# Nanobody substitutions at the surface of ribosome-binding factor A

The nanobody covers a patch of ribosome-binding factor A from Candidatus Tagabacteria in which β-strands lie beside helices. The strands offer backbone hydrogen-bonding groups and some hydrophobic surface, while the helices add polar and charged side chains. All structures and outcomes here come from computational prediction, and none has been measured in an experiment.

Target sequence: MNNHKKERLQSLFQKLISVFLQRANIKDCLITVTHIEFSENLKNVKVFVSIYPEKEENNILKILEKQKSGLKKHLASKTRMKFLPNVNLEIDKGEKNRLRIEELLNK

Starting nanobody: QVQLQESGGGLVQAGGSLRLSCAASGNNVRFAVMGWYRQAPGKEREFVASILHSGRTDYADSVKGRFTISRDNAKNTVYLQMNSLKPEDTAVYYCAVSYLAFGRDEDFYDYWGQGTQVTVSS

In silico complex, binder last:
Amino acid sequence: MNNHKKERLQSLFQKLISVFLQRANIKDCLITVTHIEFSENLKNVKVFVSIYPEKEENNILKILEKQKSGLKKHLASKTRMKFLPNVNLEIDKGEKNRLRIEELLNK
Amino acid sequence: QVQLQESGGGLVQAGGSLRLSCAASGNNVRFAVMGWYRQAPGKEREFVASILHSGRTDYADSVKGRFTISRDNAKNTVYLQMNSLKPEDTAVYYCAVSYLAFGRDEDFYDYWGQGTQVTVSS
């Protein structure tokens, strides 16, 4: 797959996934999709998220894991892919590390 | 429920510099993605730059290397330092906030300022 097709697929998936996560009825939490990564064979996609408040990260991830079949259905209805990749939700550790460094510097 | 107030626009000669500011208020706005868009007369609004709470940035190709986005999380303020300005940079510049995604799609941005005019004369 050339870089232009990969970039367009990533942009499309980020938009579709962000819309789905906004519709998820998770009260008092902010979930931001920071980026996504497709595996080389396109069988897997990692969705990196930033979650506020940080103490709720594990709980929110568990809730989102239960919604993966709905997310896959949403992606299937909105794309023309023959085979839908397996979706994995992960905390954006790079973003989390940047936030931790900023907190230490701000005291 | 988010309020955005832009400032710093004006008239500047080509090659000059300006710094735009946008003060934001609202629930948990310090964790939101903040960004800048611009709209020239007769053209569609286009992405300029965006920044996460952490300081991670993204830039449109047309401004990369000339513009710098930064934020002060204590003041909930985002800045756009614009250097090496060209007449093509003339536009109304809009501050925007997203709670959804770090990306360039306008649909990610729920809240918009009223805009500040930047005019670059040759």

Residues are numbered sequentially along each chain, without an antibody numbering scheme. Initially, the binder's CDR1 lies against target Leu30 and Tyr52, and CDR2 meets the helix bearing Glu95 and Leu99. CDR3 pairs with the backbone of target Val33 and reaches Gln14, Lys15 and Gln22. Each step modifies the baseline, the best design up to that point.

## 1. Arg56Ser + Leu100Gly

This pair is predicted to boost binding greatly and becomes the baseline. In CDR2, Arg56 forms a salt bridge with target Asp92 but sits near the like-charged Arg98, whereas serine hydrogen-bonds to Glu95 and Arg98. In CDR3, Gly100 gives up leucine's contact with target Gln22 and keeps the backbone pairing with Val33. Relief of repulsion and a closer fit to the strand are both plausible, but the two effects are not separated.

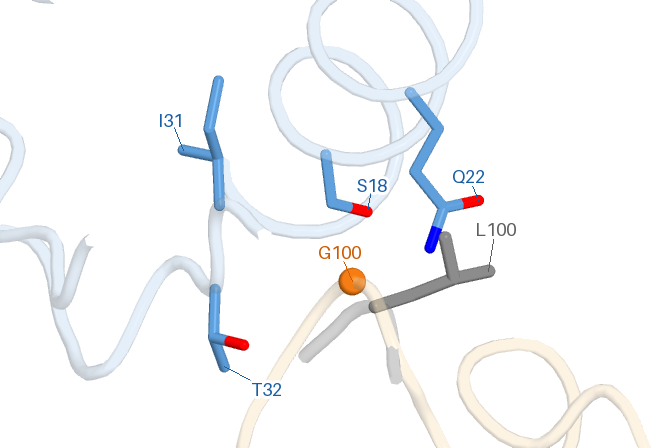
Leu100Gly near target Ser18, Gln22, Ile31 and Thr32, with the old side chain gray, the new one orange and target residues blue. These views use one predicted model apiece and draw its polar contacts as dashes; only those that persist from model to model count as bonds in the text.

## 2. Phe31Val

Predicted binding is much stronger with Phe31Val, which is carried forward. The CDR1 phenylalanine rests against target Tyr52, while valine only grazes Leu30. Binder Leu52 shifts from target Glu95 to Thr32, and His53 from target Leu99 to Leu30, suggesting that removing the ring lets CDR2 settle onto the strand.

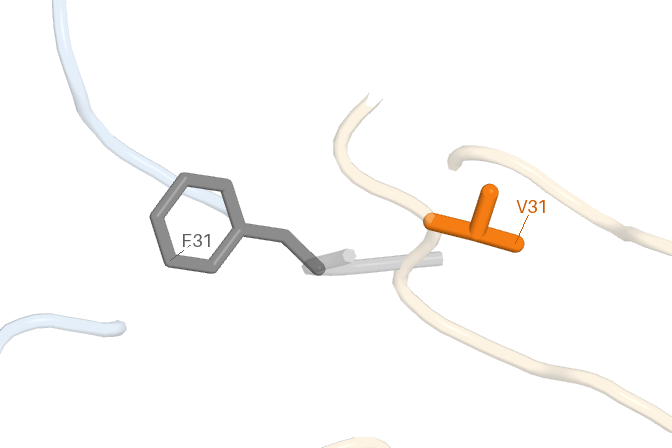
Phe31Val, with the old binder laid onto the new pose and no target residue close enough to be drawn.

## 3. Tyr99Leu + Phe108Tyr

These CDR3 substitutions leave predicted binding about the same, and the baseline stands. Binder Leu99 preserves tyrosine's contact and backbone hydrogen bond with target Gln22. Tyr108 lies along target Ser11, Gln14 and Lys15 as phenylalanine does, adding a hydrogen bond to Gln14 without evident net benefit.

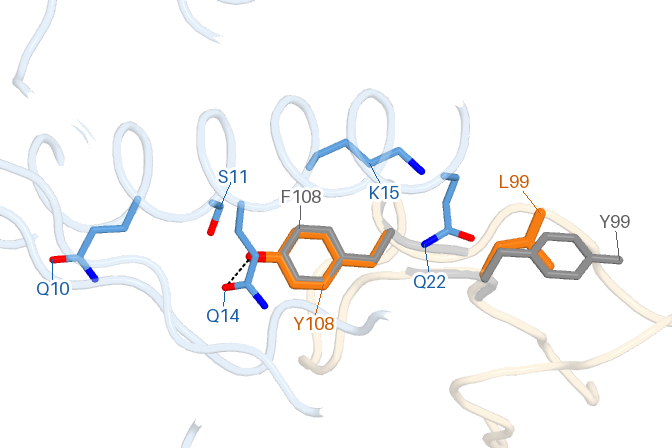
Phe108Tyr and Tyr99Leu beside target Ser11, Gln14, Lys15 and Gln22.

## 4. Ser54Arg + Tyr99Arg

By the model, this variant is about as likely to bind as the baseline, which is retained. In CDR2, Arg54 trades serine's hydrogen bond to target Glu95 for a salt bridge with Glu57, a hydrogen bond to the Ile51 backbone and contacts with Tyr52 and Lys96. Arg99 keeps the interactions with target Gln22. The cost of immobilizing a long, charged side chain may offset the new contacts.

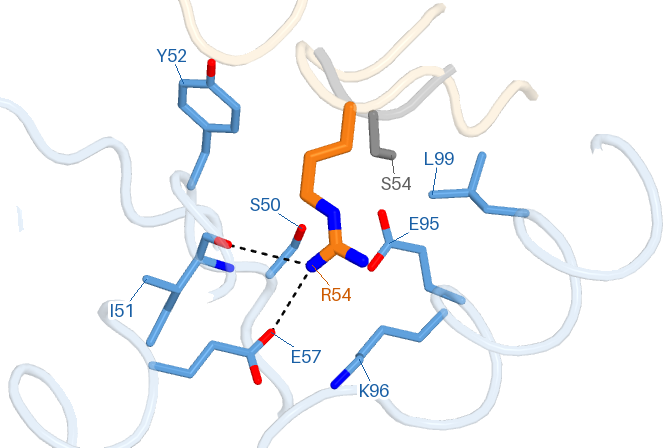
Ser54Arg among target Ile51, Tyr52, Glu57, Glu95 and Lys96.

## 5. Phe102Leu

Phe102Leu is predicted to destabilize the complex sharply and is dropped. This CDR3 position keeps its backbone hydrogen bonds to target Gln14 and Val33 and its contact with Thr34. However, binder Ser54 loses its hydrogen bond to target Glu95, and Ser56 no longer nestles against that residue. The flat ring may help position the neighboring loop.

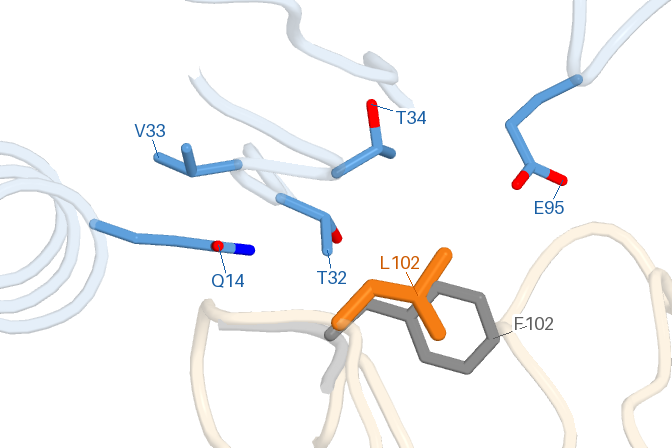
Phe102Leu near target Gln14, Val33, Thr34 and Glu95.

## 6. Phe102Met

With methionine here, predicted binding is weaker, so phenylalanine stays. The backbone hydrogen bonds persist, but the contact with target Thr34 disappears. Together with step 5, this suggests that hydrophobicity alone cannot replace the ring's shape.

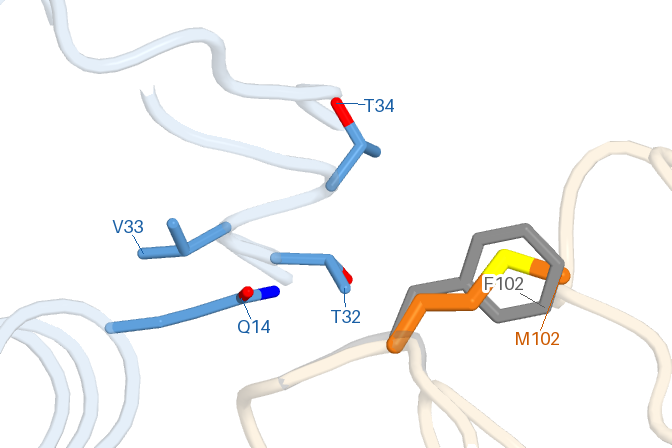
Phe102Met beside target Gln14, Val33 and Thr34.

## 7. Gly100Ala

Gly100Ala makes the nanobody far less likely to bind, by the model, and is rejected. Glycine pairs with the backbone of target Val33, whereas the alanine variant cannot be placed reliably. A methyl group may crowd the strand in this baseline, although the starting design accommodates leucine with the same pairing.

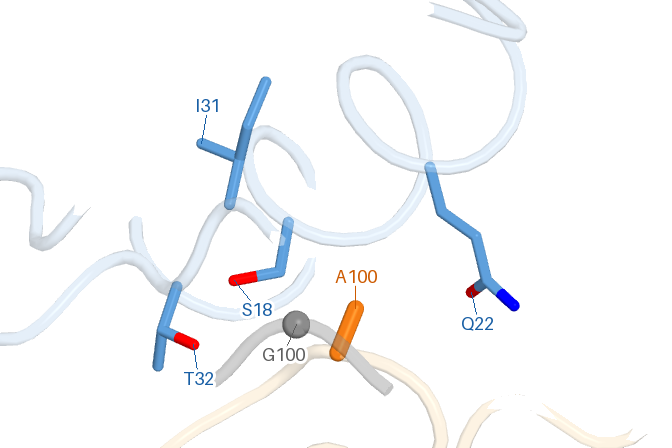
Gly100Ala near target Ser18, Gln22, Ile31 and Thr32.

## 8. Gly55Asn + Phe108Gly

Together these substitutions are predicted to diminish binding severely, and neither is kept. In the baseline, Gly55 of CDR2 skims target Leu99, and Phe108 covers Ser11, Gln14 and Lys15. The variant has no dependable binding geometry. Loss of the ring or of glycine's flexibility could be responsible.

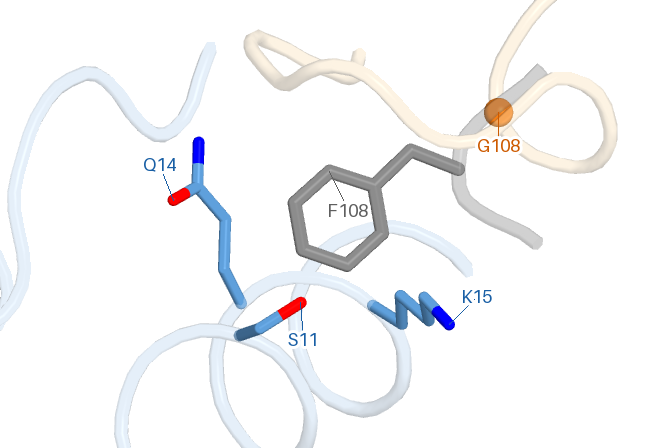
Phe108Gly beside target Ser11, Gln14 and Lys15.

## 9. Leu52Ser

Predicted binding is essentially unchanged by Leu52Ser, and leucine remains. Serine abandons the contact with target Thr32 and only brushes Glu95. Elsewhere, binder Ala32 gains contact with target Leu30 and Phe108 a backbone hydrogen bond to Lys15, while Tyr99 loses its hydrogen bond to Gln22 and Phe102 leaves Thr34. These shifts may roughly cancel.

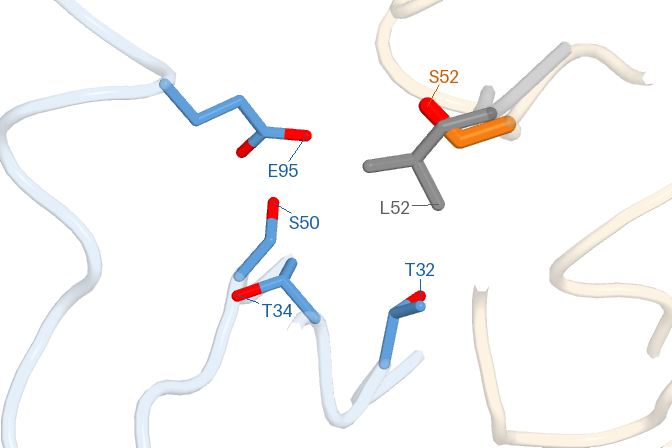
Leu52Ser near target Thr32, Thr34, Ser50 and Glu95.

## 10. Gly100Phe

The model makes the Gly100Phe variant much less likely to bind, and it is discarded. Glycine's pairing with target Val33 gives way to an uncertain placement of the binder. As with alanine, the inference is that this baseline leaves little room for a side chain.

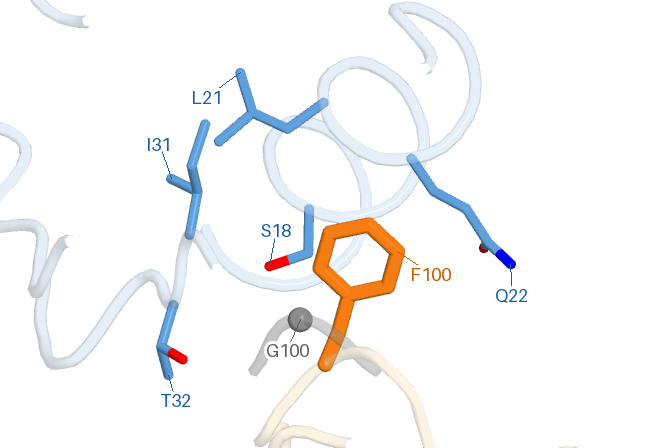
Gly100Phe among target Ser18, Leu21, Gln22, Ile31 and Thr32.

## 11. Leu52Ile

Leu52Ile is predicted to diminish binding and is not adopted. Isoleucine still meets target Thr32, and binder His53 gains hydrogen bonds to Thr32 and the Ser50 backbone, while binder Asp107 loses its backbone hydrogen bond to Lys15. These contacts do not clearly explain the decline.

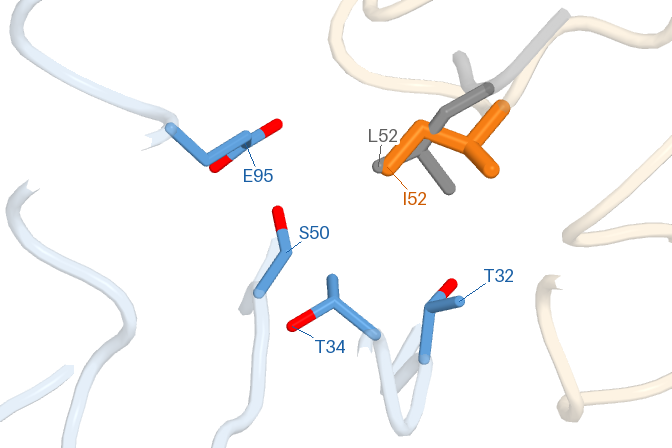
Leu52Ile beside target Thr32, Thr34, Ser50 and Glu95.

## 12. Ser54Thr + Tyr99Trp

Predicted binding is weaker for this pair, so the baseline holds. Thr54 maintains the hydrogen bond to target Glu95, and Ser56 gains one to Arg98. Trp99 touches target Gln22 without the backbone hydrogen bond, and Phe102 loses contact with Thr34. The larger ring may displace CDR3, though neither substitution is tested alone.

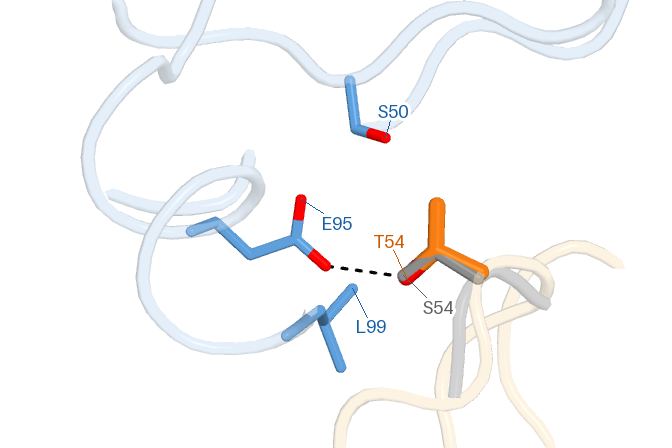
Ser54Thr near target Ser50, Glu95 and Leu99.

## 13. Ser56Asn + Phe108Trp

This combination is predicted to destabilize the complex greatly and is set aside. Baseline Ser56 hydrogen-bonds to target Glu95 and Phe108 lies along Ser11, Gln14 and Lys15, but the variant's placement is unreliable. Both replacements are larger, and either could overfill its site.

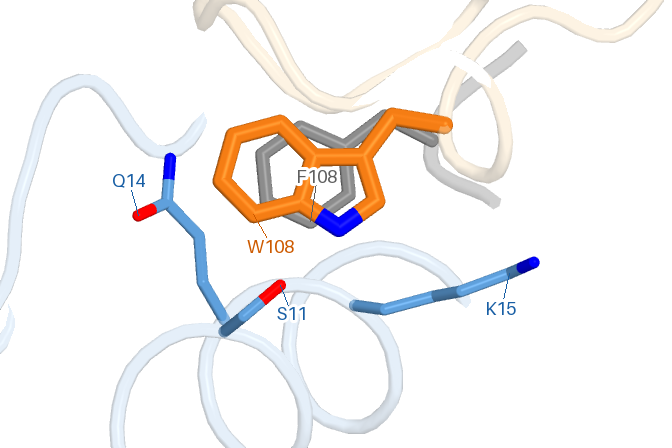
Phe108Trp beside target Ser11, Gln14 and Lys15.

## 14. Ala32Trp + Gly55Leu

By the model, this variant is far less likely to bind, and both substitutions are dropped. Ala32 of CDR1 lightly contacts target Leu30 and Thr32, and Gly55 grazes target Leu99. With the bulkier residues no trustworthy arrangement emerges, possibly because those light contacts reflect a lack of room.

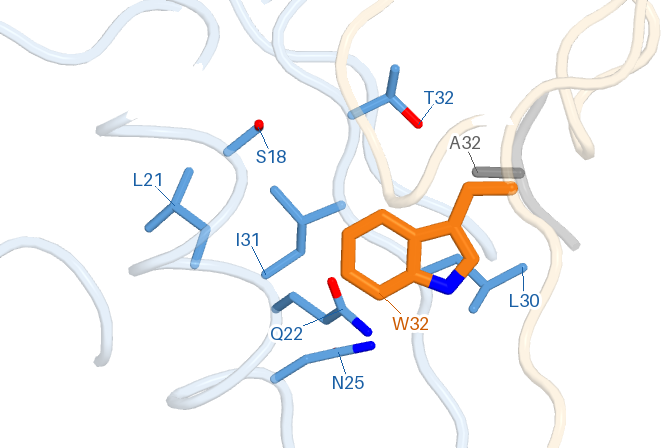
Ala32Trp near target Gln22, Asn25, Leu30, Ile31 and Thr32.

## 15. Ala32Gly + Tyr99Leu

The pair is predicted to boost binding and forms the new baseline. Gly32 keeps only a slight contact with target Thr32, and binder Leu99 rests against Gln22 without the backbone hydrogen bond. Binder Arg30 gains hydrogen bonds to the backbone of target Ile26 and Cys29, and Leu52 reaches Glu95. Removing the methyl group may let CDR1 approach more closely, but Tyr99Leu, seen earlier only in the neutral pair of step 3, could also contribute.

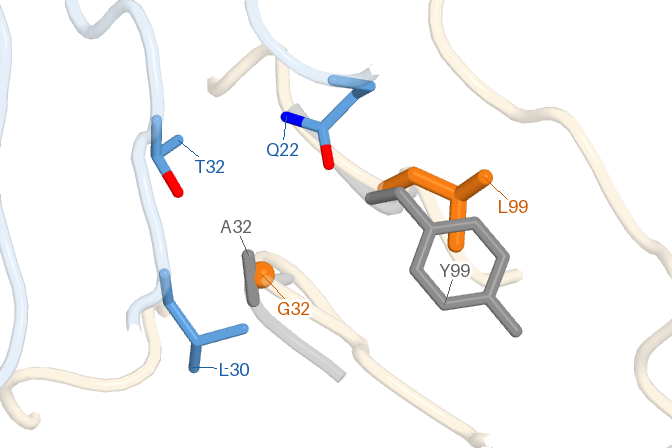
Tyr99Leu and Ala32Gly near target Gln22, Leu30 and Thr32.

## 16. Leu52Tyr

Predicted binding is far weaker with Leu52Tyr, which is rejected. Leucine fits between target Thr32 and Glu95, whereas the tyrosine variant has no well-defined placement. The rigid ring is probably too large for this space.

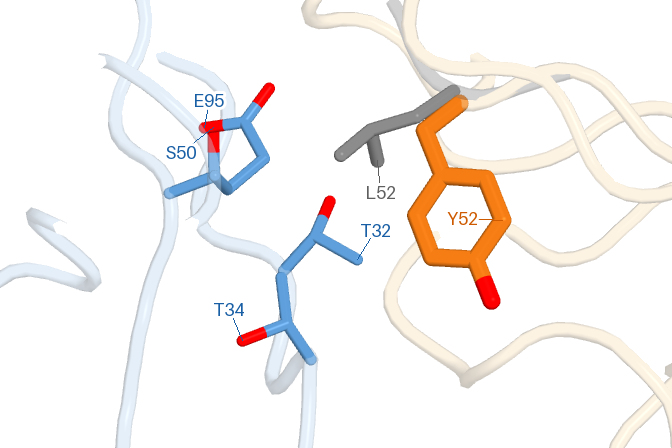
Leu52Tyr, with the variant laid onto the earlier design's pose, near target Thr32, Thr34, Ser50 and Glu95.

## 17. Arg30Val

Arg30Val has no appreciable effect on predicted binding, and arginine is retained. Valine preserves the CDR1 contact with target Leu30 but loses the hydrogen bonds to Ile26 and Cys29, and binder His53 leaves target Ser50. Those hydrogen bonds therefore appear dispensable and are unlikely to explain step 15 alone.

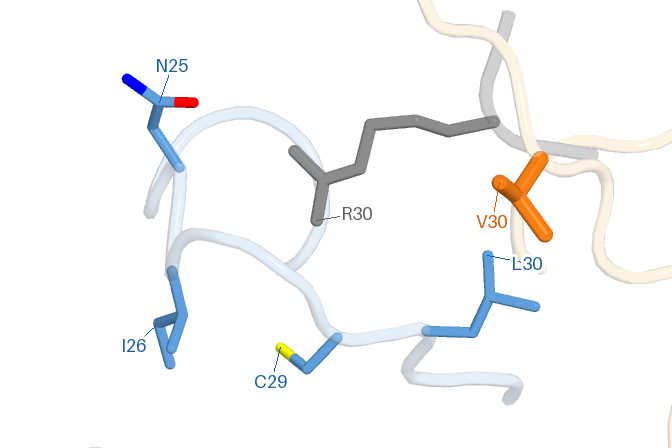
Arg30Val beside target Asn25, Ile26, Cys29 and Leu30.

## 18. Leu52Lys

Lysine at this position is predicted to destabilize the complex markedly and is not kept. It only skims target Thr32, Thr34, Ser50 and Glu95, forming no salt bridge. Binder His53, Ser56 and Phe102 lose their close fit against target Ser50, Glu95 and Thr34, respectively. A long side chain with an unpaired charge may loosen the interface.

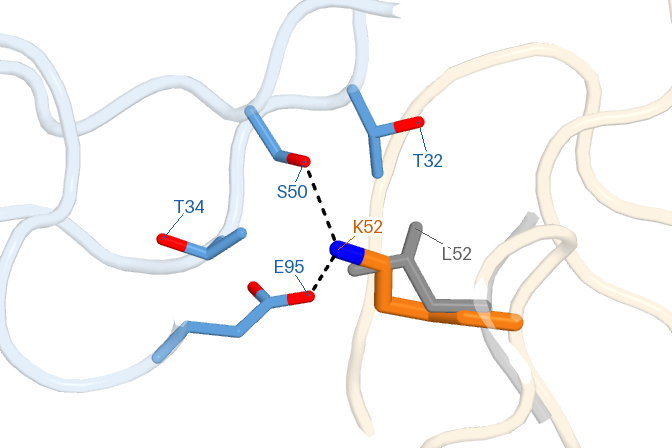
Leu52Lys among target Thr32, Thr34, Ser50 and Glu95.

## 19. Gly32Tyr

Gly32Tyr is predicted to diminish binding greatly, so glycine stays. Glycine lies just within reach of target Thr32, and the tyrosine variant cannot be positioned with confidence. Crowding against the strand is a likely cause, consistent with the tryptophan-containing variant of step 14.

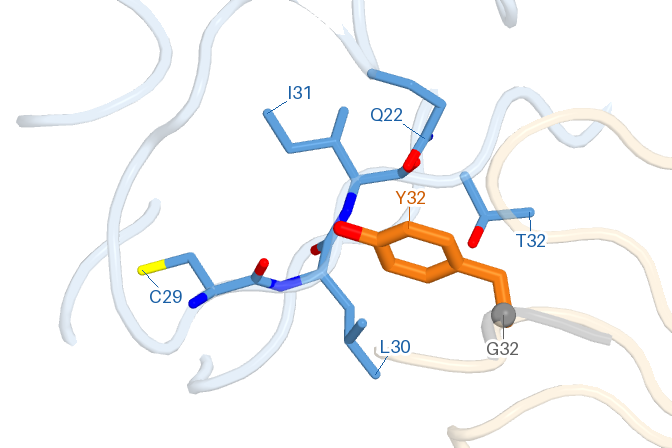
Gly32Tyr, with the variant laid onto the earlier design's pose, near target Gln22, Leu30, Ile31 and Thr32.

## The resulting design and the target's preferences

The best design comes from step 15 and carries Phe31Val, Ala32Gly, Arg56Ser, Tyr99Leu and Leu100Gly. Its interface is modelled with confidence, and its predicted binding is much stronger than that of the starting nanobody.

Final nanobody: QVQLQESGGGLVQAGGSLRLSCAASGNNVRVGVMGWYRQAPGKEREFVASILHSGSTDYADSVKGRFTISRDNAKNTVYLQMNSLKPEDTAVYYCAVSLGAFGRDEDFYDYWGQGTQVTVSS

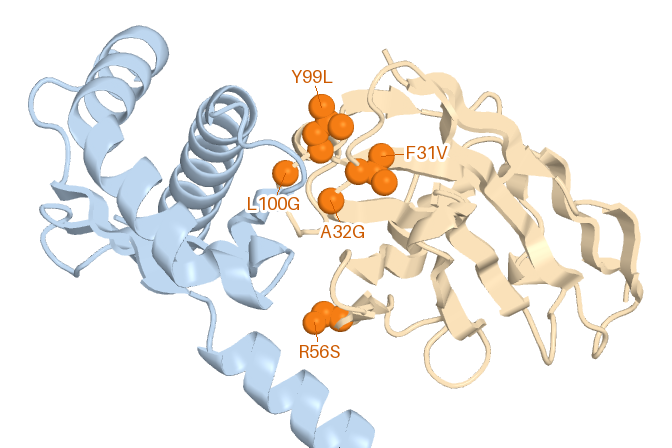
The final complex, with the target pale blue, the binder pale orange and side chains that differ from the start shown as orange spheres.

The predictions favor a close approach to the target strand from Leu30 to Thr34. Binder Gly100 and Phe102 pair with the Val33 backbone, and glycine and phenylalanine outperform the replacements tried on the improved baselines. CDR1 does best with compact residues, valine at 31 and glycine at 32.

On the flanking helices, binder Ser54 and Ser56 hydrogen-bond to target Glu95, Phe108 covers Ser11, Gln14 and Lys15, and Asp110 forms a salt bridge with Lys15. Binder position 52 accepts leucine or serine, and positions 30 and 99 appear fairly tolerant.

The predictions disfavor bulk at binder positions 31 and 32, restoring a side chain at 100, aliphatic replacements at 102, and isoleucine, tyrosine or lysine at 52. Enlarging 55 or 56 and greatly resizing 108 also look risky, though that evidence comes only from paired substitutions.